Side-chain swaps in a nanobody against TusB

The target is the sulfurtransferase complex subunit TusB, from Gammaproteobacteria: MSSLHTISKSWHQVSWLYELLAFASEGDAVLLLGDAVQCVDSPITLASFVAKCKVQGIAVYVLQSDMQVRGVGEPISGINRIDDTGFVDLVVEHQQQVAW

The starting nanobody is: QVQLVESGGGLVQTGGSLRLSCAASGRTFRIRDMGWFRQAPGKEREFVSSIRLNSGSTFYANSVKGRFTISRDNAKNTVYLQMNSLKAEDTAVYYCAALRIIIIDPISDEWYDYWGQGTQVTVSS

Predicted structure:
Amino acid sequence: MSSLHTISKSWHQVSWLYELLAFASEGDAVLLLGDAVQCVDSPITLASFVAKCKVQGIAVYVLQSDMQVRGVGEPISGINRIDDTGFVDLVVEHQQQVAW
Amino acid sequence: QVQLVESGGGLVQTGGSLRLSCAASGRTFRIRDMGWFRQAPGKEREFVSSIRLNSGSTFYANSVKGRFTISRDNAKNTVYLQMNSLKAEDTAVYYCAALRIIIIDPISDEWYDYWGQGTQVTVSS
């Protein structure tokens, strides 16, 4: 059983994201959407989080339409862009969803 | 749960052509995209081409555009890579790969869920 972790709101500190990692398991996925996409082009903000996800076997995605609406640049290495079709694929491929 | 088997590799002269095939078996309904990567000796594995199985949309690395064509036969769960105007630089082991999640930029191998064993392509003068 694997979980899709969705993050939709801006966070005040990156430490909140590390609480997700303590909860998540190998094979889980993280999807950044809504206002949470605003930092995906920032290596200072997210590079350590993405690296820890990779070590734990957790794939990290960002919804392209939310990036485009907010004018966000190319995501850093280790975050993969998806569209609405990819979002549906993630929902189908994970047995439960956890909103953060 | 999904097996990918490549075929069609071999030795060919510069300027020649080869056609690679990749047959998928098992739980193939889970596959969204299929594609090809290649790895030359001493180099990192690199993206060659992919195709979205439902729409037929194709992607190519710049180094192969105009020379390689990817195609699909969904009834046979098979994709093909037609390689024309082959160059020495095309010498590599070619790997078939498949995705469960449609992604916008299918060029990184870290996102692919299933891999074949590879088929050798050697281009000689």

The site on the target combines helix residues, including Lys54, Thr85, Asp89, Leu90 and Glu93, with strand residues Ala59, Tyr61 and Asn80 to Ile82, and adjoining loops. The nanobody reaches it with CDR3 and part of CDR1. Residues are numbered sequentially along each chain, not by an antibody scheme.

All structures and outcomes here are computed, and none has been measured in a lab. Each design makes one swap in the current lead, the best design so far, beginning with the starting nanobody.

1. What happens when the nanobody's Ile101, in CDR3, is changed to Leu? Result: Predicted affinity falls sharply. Ile101 nestles against the target's Tyr61, Gly86, Asp89, Leu90 and Glu93, whereas the Leu design cannot be placed reliably. Both side chains are hydrophobic and equal in size, so Ile's branching close to the backbone probably matters.

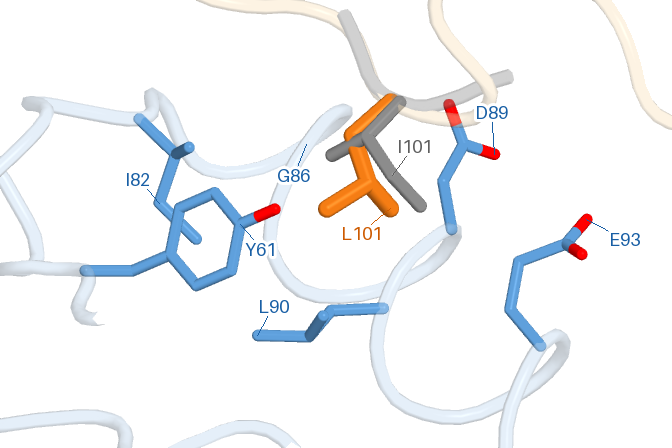
Ile101 to Leu near the target's Tyr61, Asp89, Leu90 and Glu93, with the old side chain gray, the new one orange and target residues blue. Dashes in these pictures mark polar contacts in a single prediction; the discussion ignores those that don't recur across predictions.

2. How does Arg32 to Tyr, in CDR1, fare? Result: The swap is predicted to be severely damaging. Arg32 lies against the target's Asp89 in a salt bridge; with Tyr, no dependable binding pose emerges. A neutral ring is presumably a poor substitute for a flexible positive side chain beside this acid.

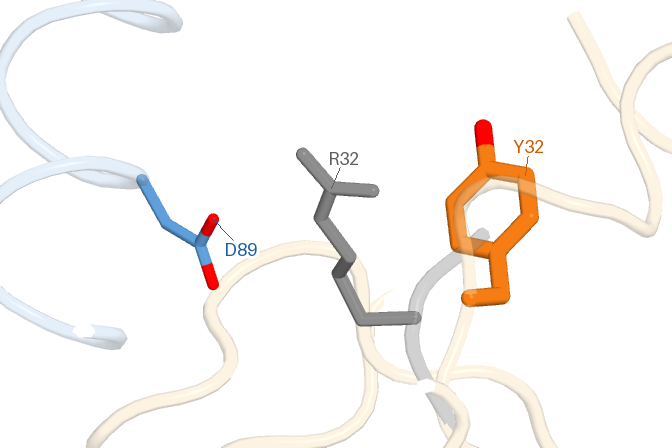
Arg32 to Tyr, overlaid on the earlier design's pose, with the target's Asp89.

3. What does Asp105 to Asn do in CDR3? Result: Predicted affinity falls steeply. Asp105 pairs with the target's Arg81 but also lies near the similarly charged Glu74. Asn keeps the shape and removes the charge, and the pose becomes too uncertain to show why that costs so much.

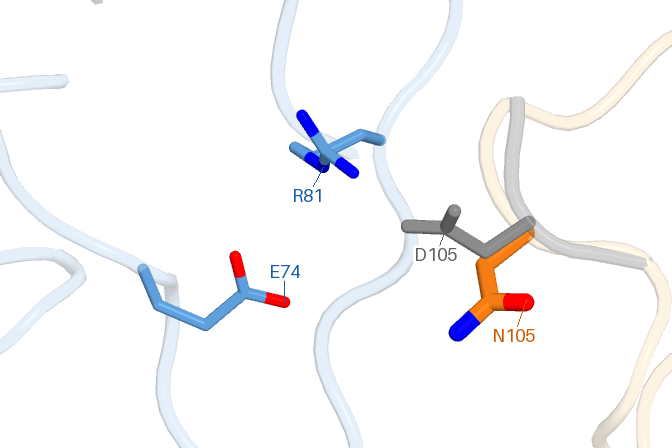
Asp105 to Asn, overlaid on the earlier design's pose, with the target's Glu74 and Arg81.

4. What follows from Arg100 to Ala, in CDR3? Result: This is predicted to be highly damaging. Arg100 rests on the target's Glu93 and forms a salt bridge with it, while the Ala design has no trustworthy pose. Ala likely lacks both the reach and the charge needed here.

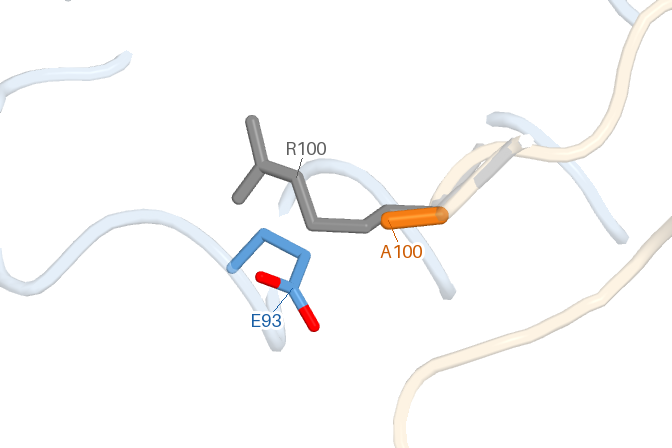
Arg100 to Ala, overlaid on the earlier design's pose, with the target's Glu93.

5. How does Ile102 to Thr, in CDR3, compare? Result: The swap is predicted to be advantageous, and this design becomes the current lead. Like Ile, Thr packs against the target's Thr85 and hydrogen-bonds to Asp89 through its backbone, but its hydroxyl adds a bond to Asp89, a plausible source of the gain. Elsewhere, the nanobody's Arg32 gains a salt bridge with Glu93, and its Asp105 moves out of range of Glu74 and loses its bridge to Arg81.

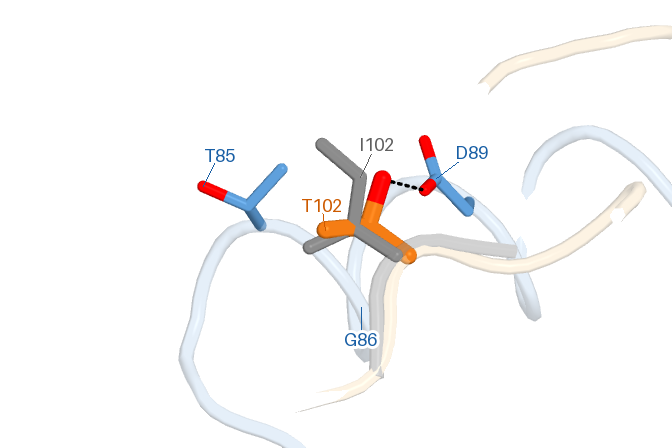
Ile102 to Thr beside the target's Thr85, Gly86 and Asp89.

6. What is the effect of Ile103 to Arg, in CDR3? Result: It is predicted to be tolerated, without displacing the current lead. Arg keeps Ile's packing on the target's Asn80 and adds a hydrogen bond to it. The nanobody's Asp105 regains its bridge to Arg81, while its Trp111 slides from the target's Gly78, Ile79 and Asn80 toward Lys54 and Gly57. Gains and losses may cancel.

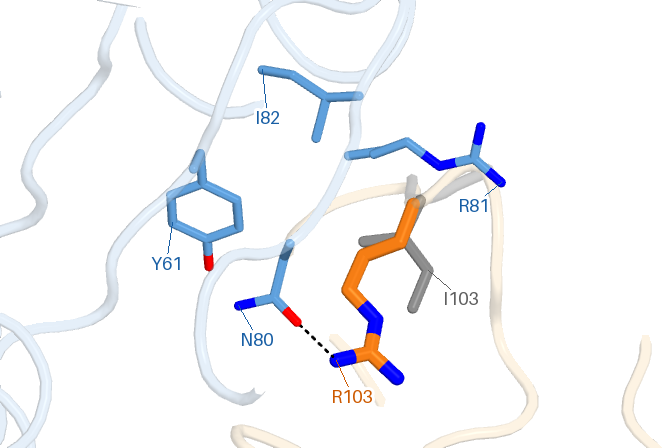
Ile103 to Arg near the target's Tyr61, Asn80, Arg81 and Ile82.

7. What about Arg30 to Ile, in CDR1? Result: Predicted affinity falls. Arg30 forms a salt bridge with the target's Glu93, which Ile only grazes. The likely cost is leaving that carboxylate without a polar partner at this position.

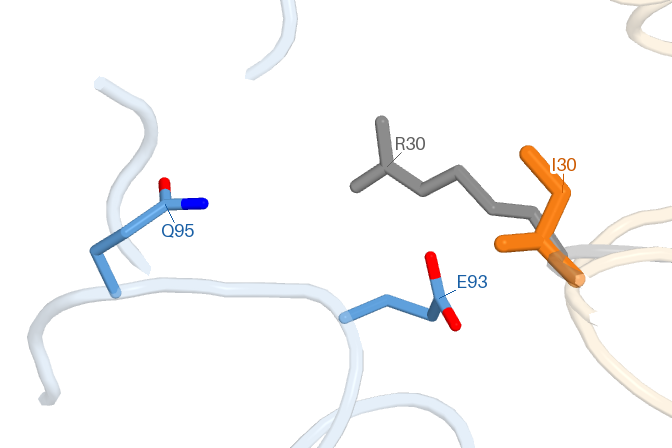
Arg30 to Ile with the target's Glu93 and Gln95.

8. How does the design respond to Thr102 to Met? Result: This swap is predicted to be damaging. Met retains the contact with the target's Thr85 and the backbone bond to Asp89, but loses the side-chain hydrogen bond. Among other shifts, the nanobody's Arg32 lets go of Glu93. Since both Ile and Met trail Thr, the hydroxyl appears to be what counts.

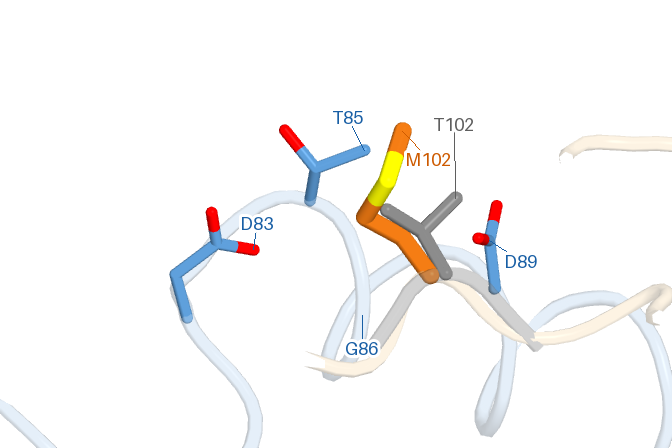
Thr102 to Met among the target's Asp83, Thr85, Gly86 and Asp89.

9. Back in CDR1, what does Arg30 to Leu do? Result: Here predicted affinity falls. The salt bridge with the target's Glu93 gives way to a glancing contact, and the nanobody's Arg32 stops packing on Glu93. Leu and Ile behave alike, suggesting that the problem is nonpolar chemistry rather than branching.

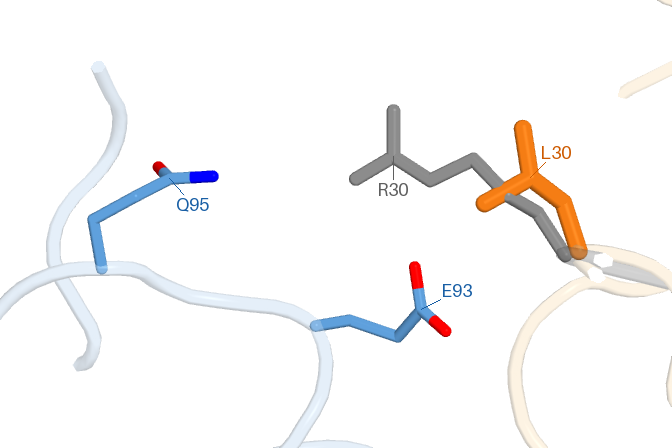
Arg30 to Leu with the target's Glu93 and Gln95.

10. What comes of Asp105 to Ile? Result: The change is predicted to be damaging. In the current lead, Asp105 only brushes the target's Asn80 and Arg81. Ile makes no consistent contact, and the nanobody's Arg32 loses its packing on Glu93. Such small changes hardly explain the outcome; Asp may help shape the loop.

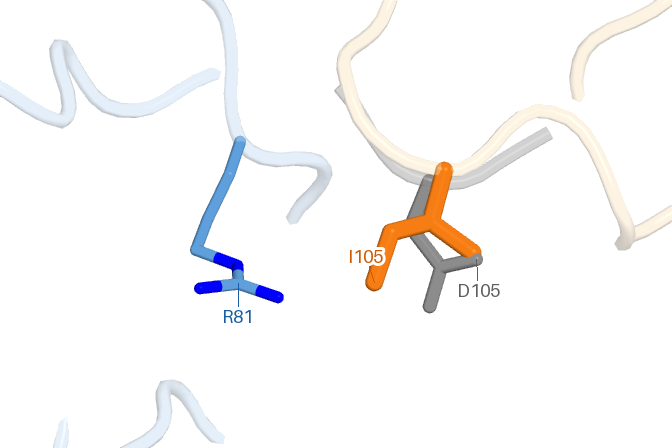
Asp105 to Ile near the target's Arg81.

11. How does Trp111 to Pro, in CDR3, turn out? Result: Predicted affinity rises, making this the current lead. Trp spreads over the target's Ala59, Val60, Gly78, Ile79 and Asn80, while the much smaller Pro sits on Tyr61 and Asn80. The nanobody's Ile103 now reaches Tyr61 and its Glu110 packs on Lys54, though Arg32 leaves Glu93. Pro may stiffen the loop and let its neighbors settle closer.

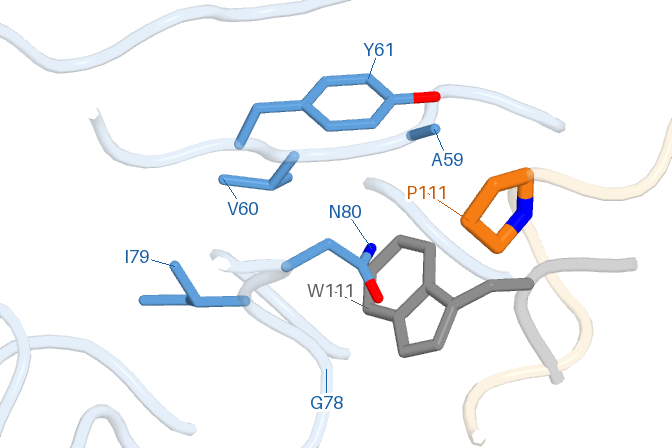
Trp111 to Pro beside the target's Ala59 to Tyr61 and Gly78 to Asn80.

12. What happens with Ile104 to Val, in CDR3? Result: The swap is predicted to be tolerated, and the current lead stands. Both residues pack against the target's Gln64, Arg81, Ile82 and Asp83 and share a backbone-to-backbone hydrogen bond with Arg81. Some contacts shift elsewhere, but Ile's extra carbon seems dispensable.

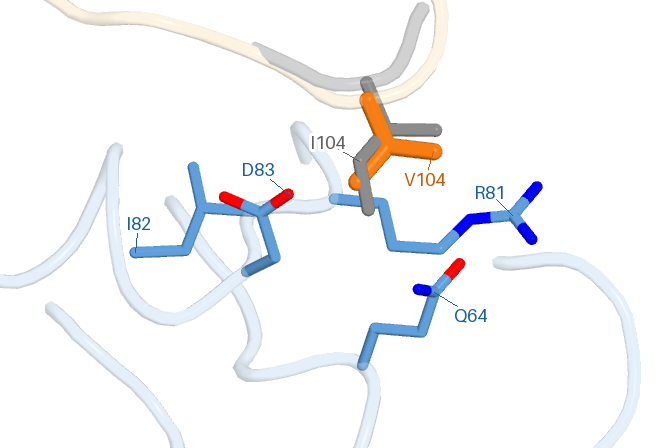
Ile104 to Val with the target's Gln64, Arg81, Ile82 and Asp83.

13. What does Glu110 to Thr bring to CDR3? Result: It is predicted to be advantageous and is carried forward in the current lead. Glu packs on the target's Lys54 and forms a salt bridge with it; Thr rests on Ala59 instead. The nanobody's Asp109 takes over the Lys54 bridge, its Arg30 reaches Val92, and its Pro111 leaves Asn80. A compact residue fitting against Ala59 may explain the gain.

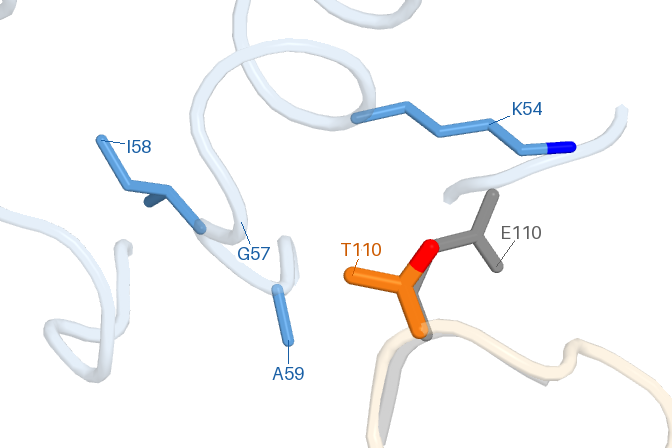
Glu110 to Thr near the target's Lys54, Gly57, Ile58 and Ala59.

14. How does Ser108 to Asn, in CDR3, affect the design? Result: Predicted affinity falls a long way. Ser108 hydrogen-bonds to the target's Asn80, but Asn finds no stable partner. The nanobody's Thr110 also leaves Ala59, and new bonds from its Asp109 to Ser77 and the Gly78 backbone do not compensate. Ser's short hydroxyl probably holds this stretch in position.

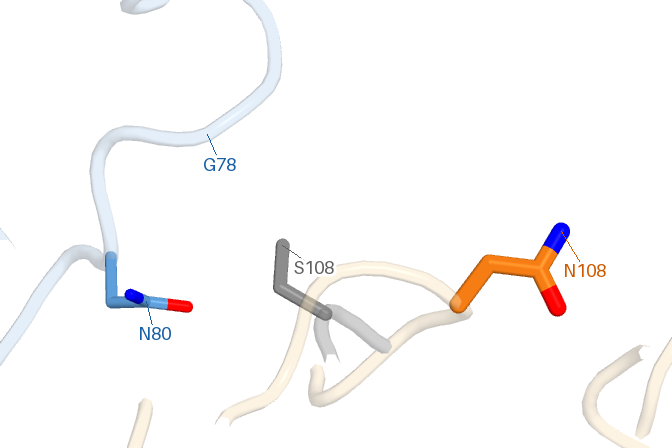
Ser108 to Asn with the target's Gly78 and Asn80.

15. What is the outcome of Thr110 to Ser? Result: This is predicted to be damaging. Ser still touches the target's Ala59, and the nanobody's Ile104 and Pro111 even gain packing on Asp83 and Asn80, respectively. The contacts do not explain the loss, though Thr's methyl group may improve the fit or restrain the loop.

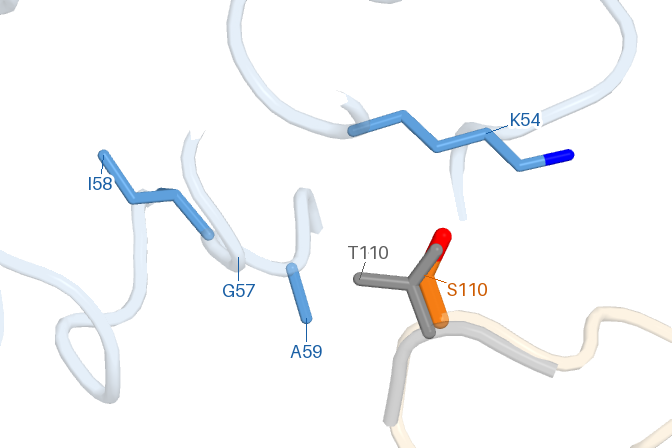
Thr110 to Ser near the target's Lys54, Gly57, Ile58 and Ala59.

16. What does Asp109 to Ser do in CDR3? Result: Predicted affinity is about unchanged, so the current lead stays. Asp109's salt bridge with the target's Lys54 disappears, and Ser makes no lasting contact. That bridge seems to contribute little, as is common when water competes for the charges.

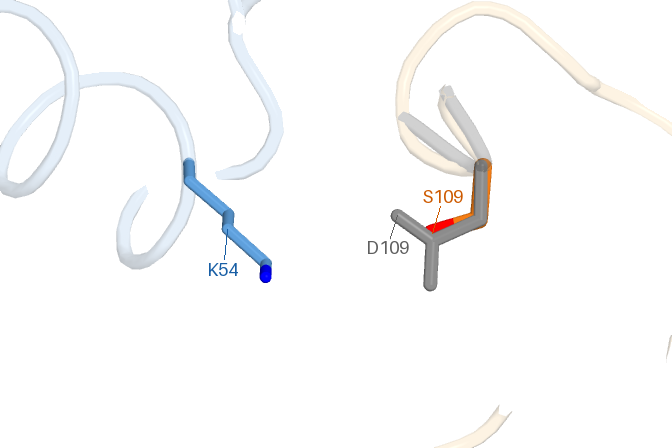
Asp109 to Ser beside the target's Lys54.

17. How does Arg30 to Asn perform? Result: It is predicted to be tolerated but is not carried forward. Arg's packing on the target's Val92 and salt bridge with Glu93 are replaced by a hydrogen bond to Glu93. Taken with Ile and Leu, this suggests that position 30 needs a polar partner for Glu93, charged or not.

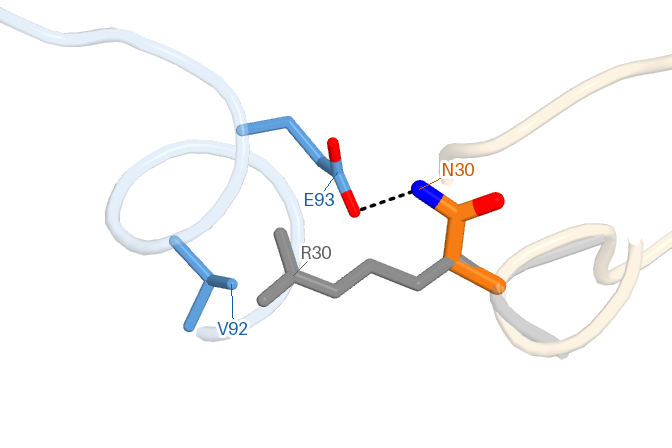
Arg30 to Asn with the target's Val92 and Glu93.

18. What follows Ser108 to Gly? Result: The swap is predicted to be severely damaging. The hydrogen bond to the target's Asn80 vanishes, and the nanobody's Thr110 again leaves Ala59, despite new contacts from residues 104, 105 and 109. Both a larger and a smaller residue lose the same interactions, which points to the placement of Ser's hydroxyl.

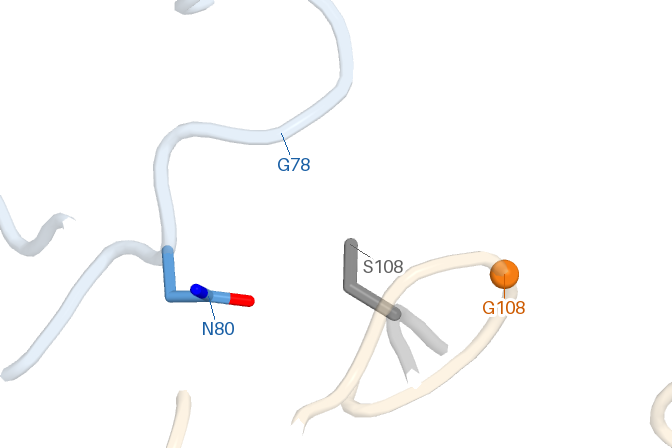
Ser108 to Gly with the target's Gly78 and Asn80.

19. What is the effect of Asp105 to Gly? Result: Predicted affinity falls sharply. Asp and Gly both merely skim the target's Arg81, yet the pose shifts, parting the nanobody's Asp109 from Lys54 and its Thr110 from Ala59. With Asn, Ile and Gly all unfavorable, Asp105 may support the loop's shape more than any direct contact.

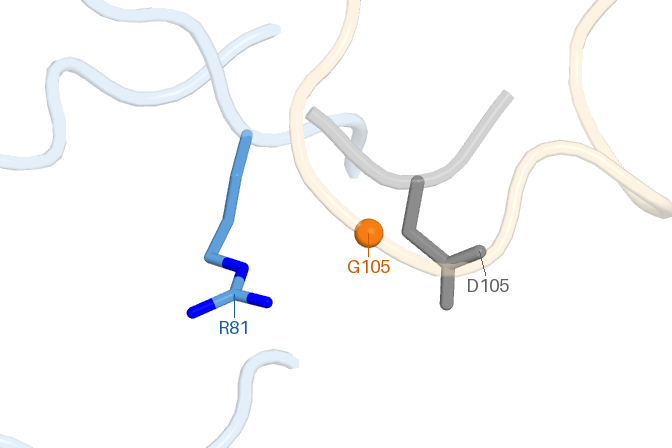
Asp105 to Gly near the target's Arg81.

The best design overall is design 13, which combines Ile102 to Thr, Trp111 to Pro and Glu110 to Thr. Its predicted affinity is far above that of the start, and its interface is modelled with confidence.

Its sequence is: QVQLVESGGGLVQTGGSLRLSCAASGRTFRIRDMGWFRQAPGKEREFVSSIRLNSGSTFYANSVKGRFTISRDNAKNTVYLQMNSLKAEDTAVYYCAALRITIIDPISDTPYDYWGQGTQVTVSS

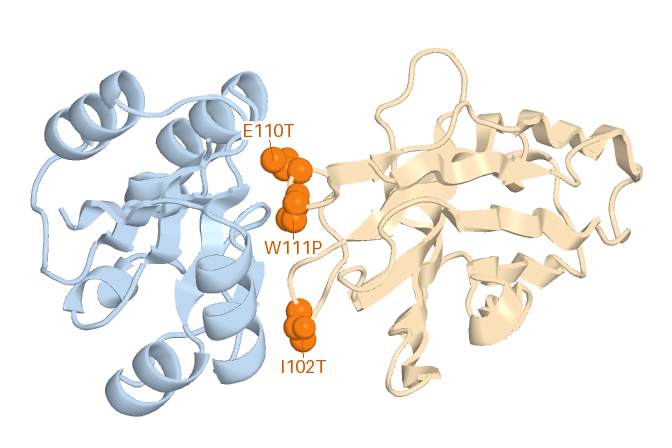
The whole final complex, with the target pale blue, the nanobody pale orange and the side chains that differ from the start as orange spheres.

What does this target want from a binder? At the target's acidic Asp89 and Glu93, the predictions favor Arg at nanobody positions 32 and 100, a polar partner such as Arg or Asn at 30, and Thr's hydroxyl at 102. Against the target's Tyr61 and Leu90, they favor Ile at 101. Along the target's strands, they favor Ile or Val at 104, Ser at 108 to bond with Asn80, and compact Thr and Pro at 110 and 111 against Ala59. Position 103 accepts Ile or Arg, and the salt bridge from 109 appears optional.

The predictions argue against hydrophobic residues at 30 or 102, against removing the charge at 32 or 100, and against replacing Asp105, however little it touches. They also warn against treating similar residues as interchangeable: Leu at 101, Asn at 105 and Ser at 110 all lower predicted affinity.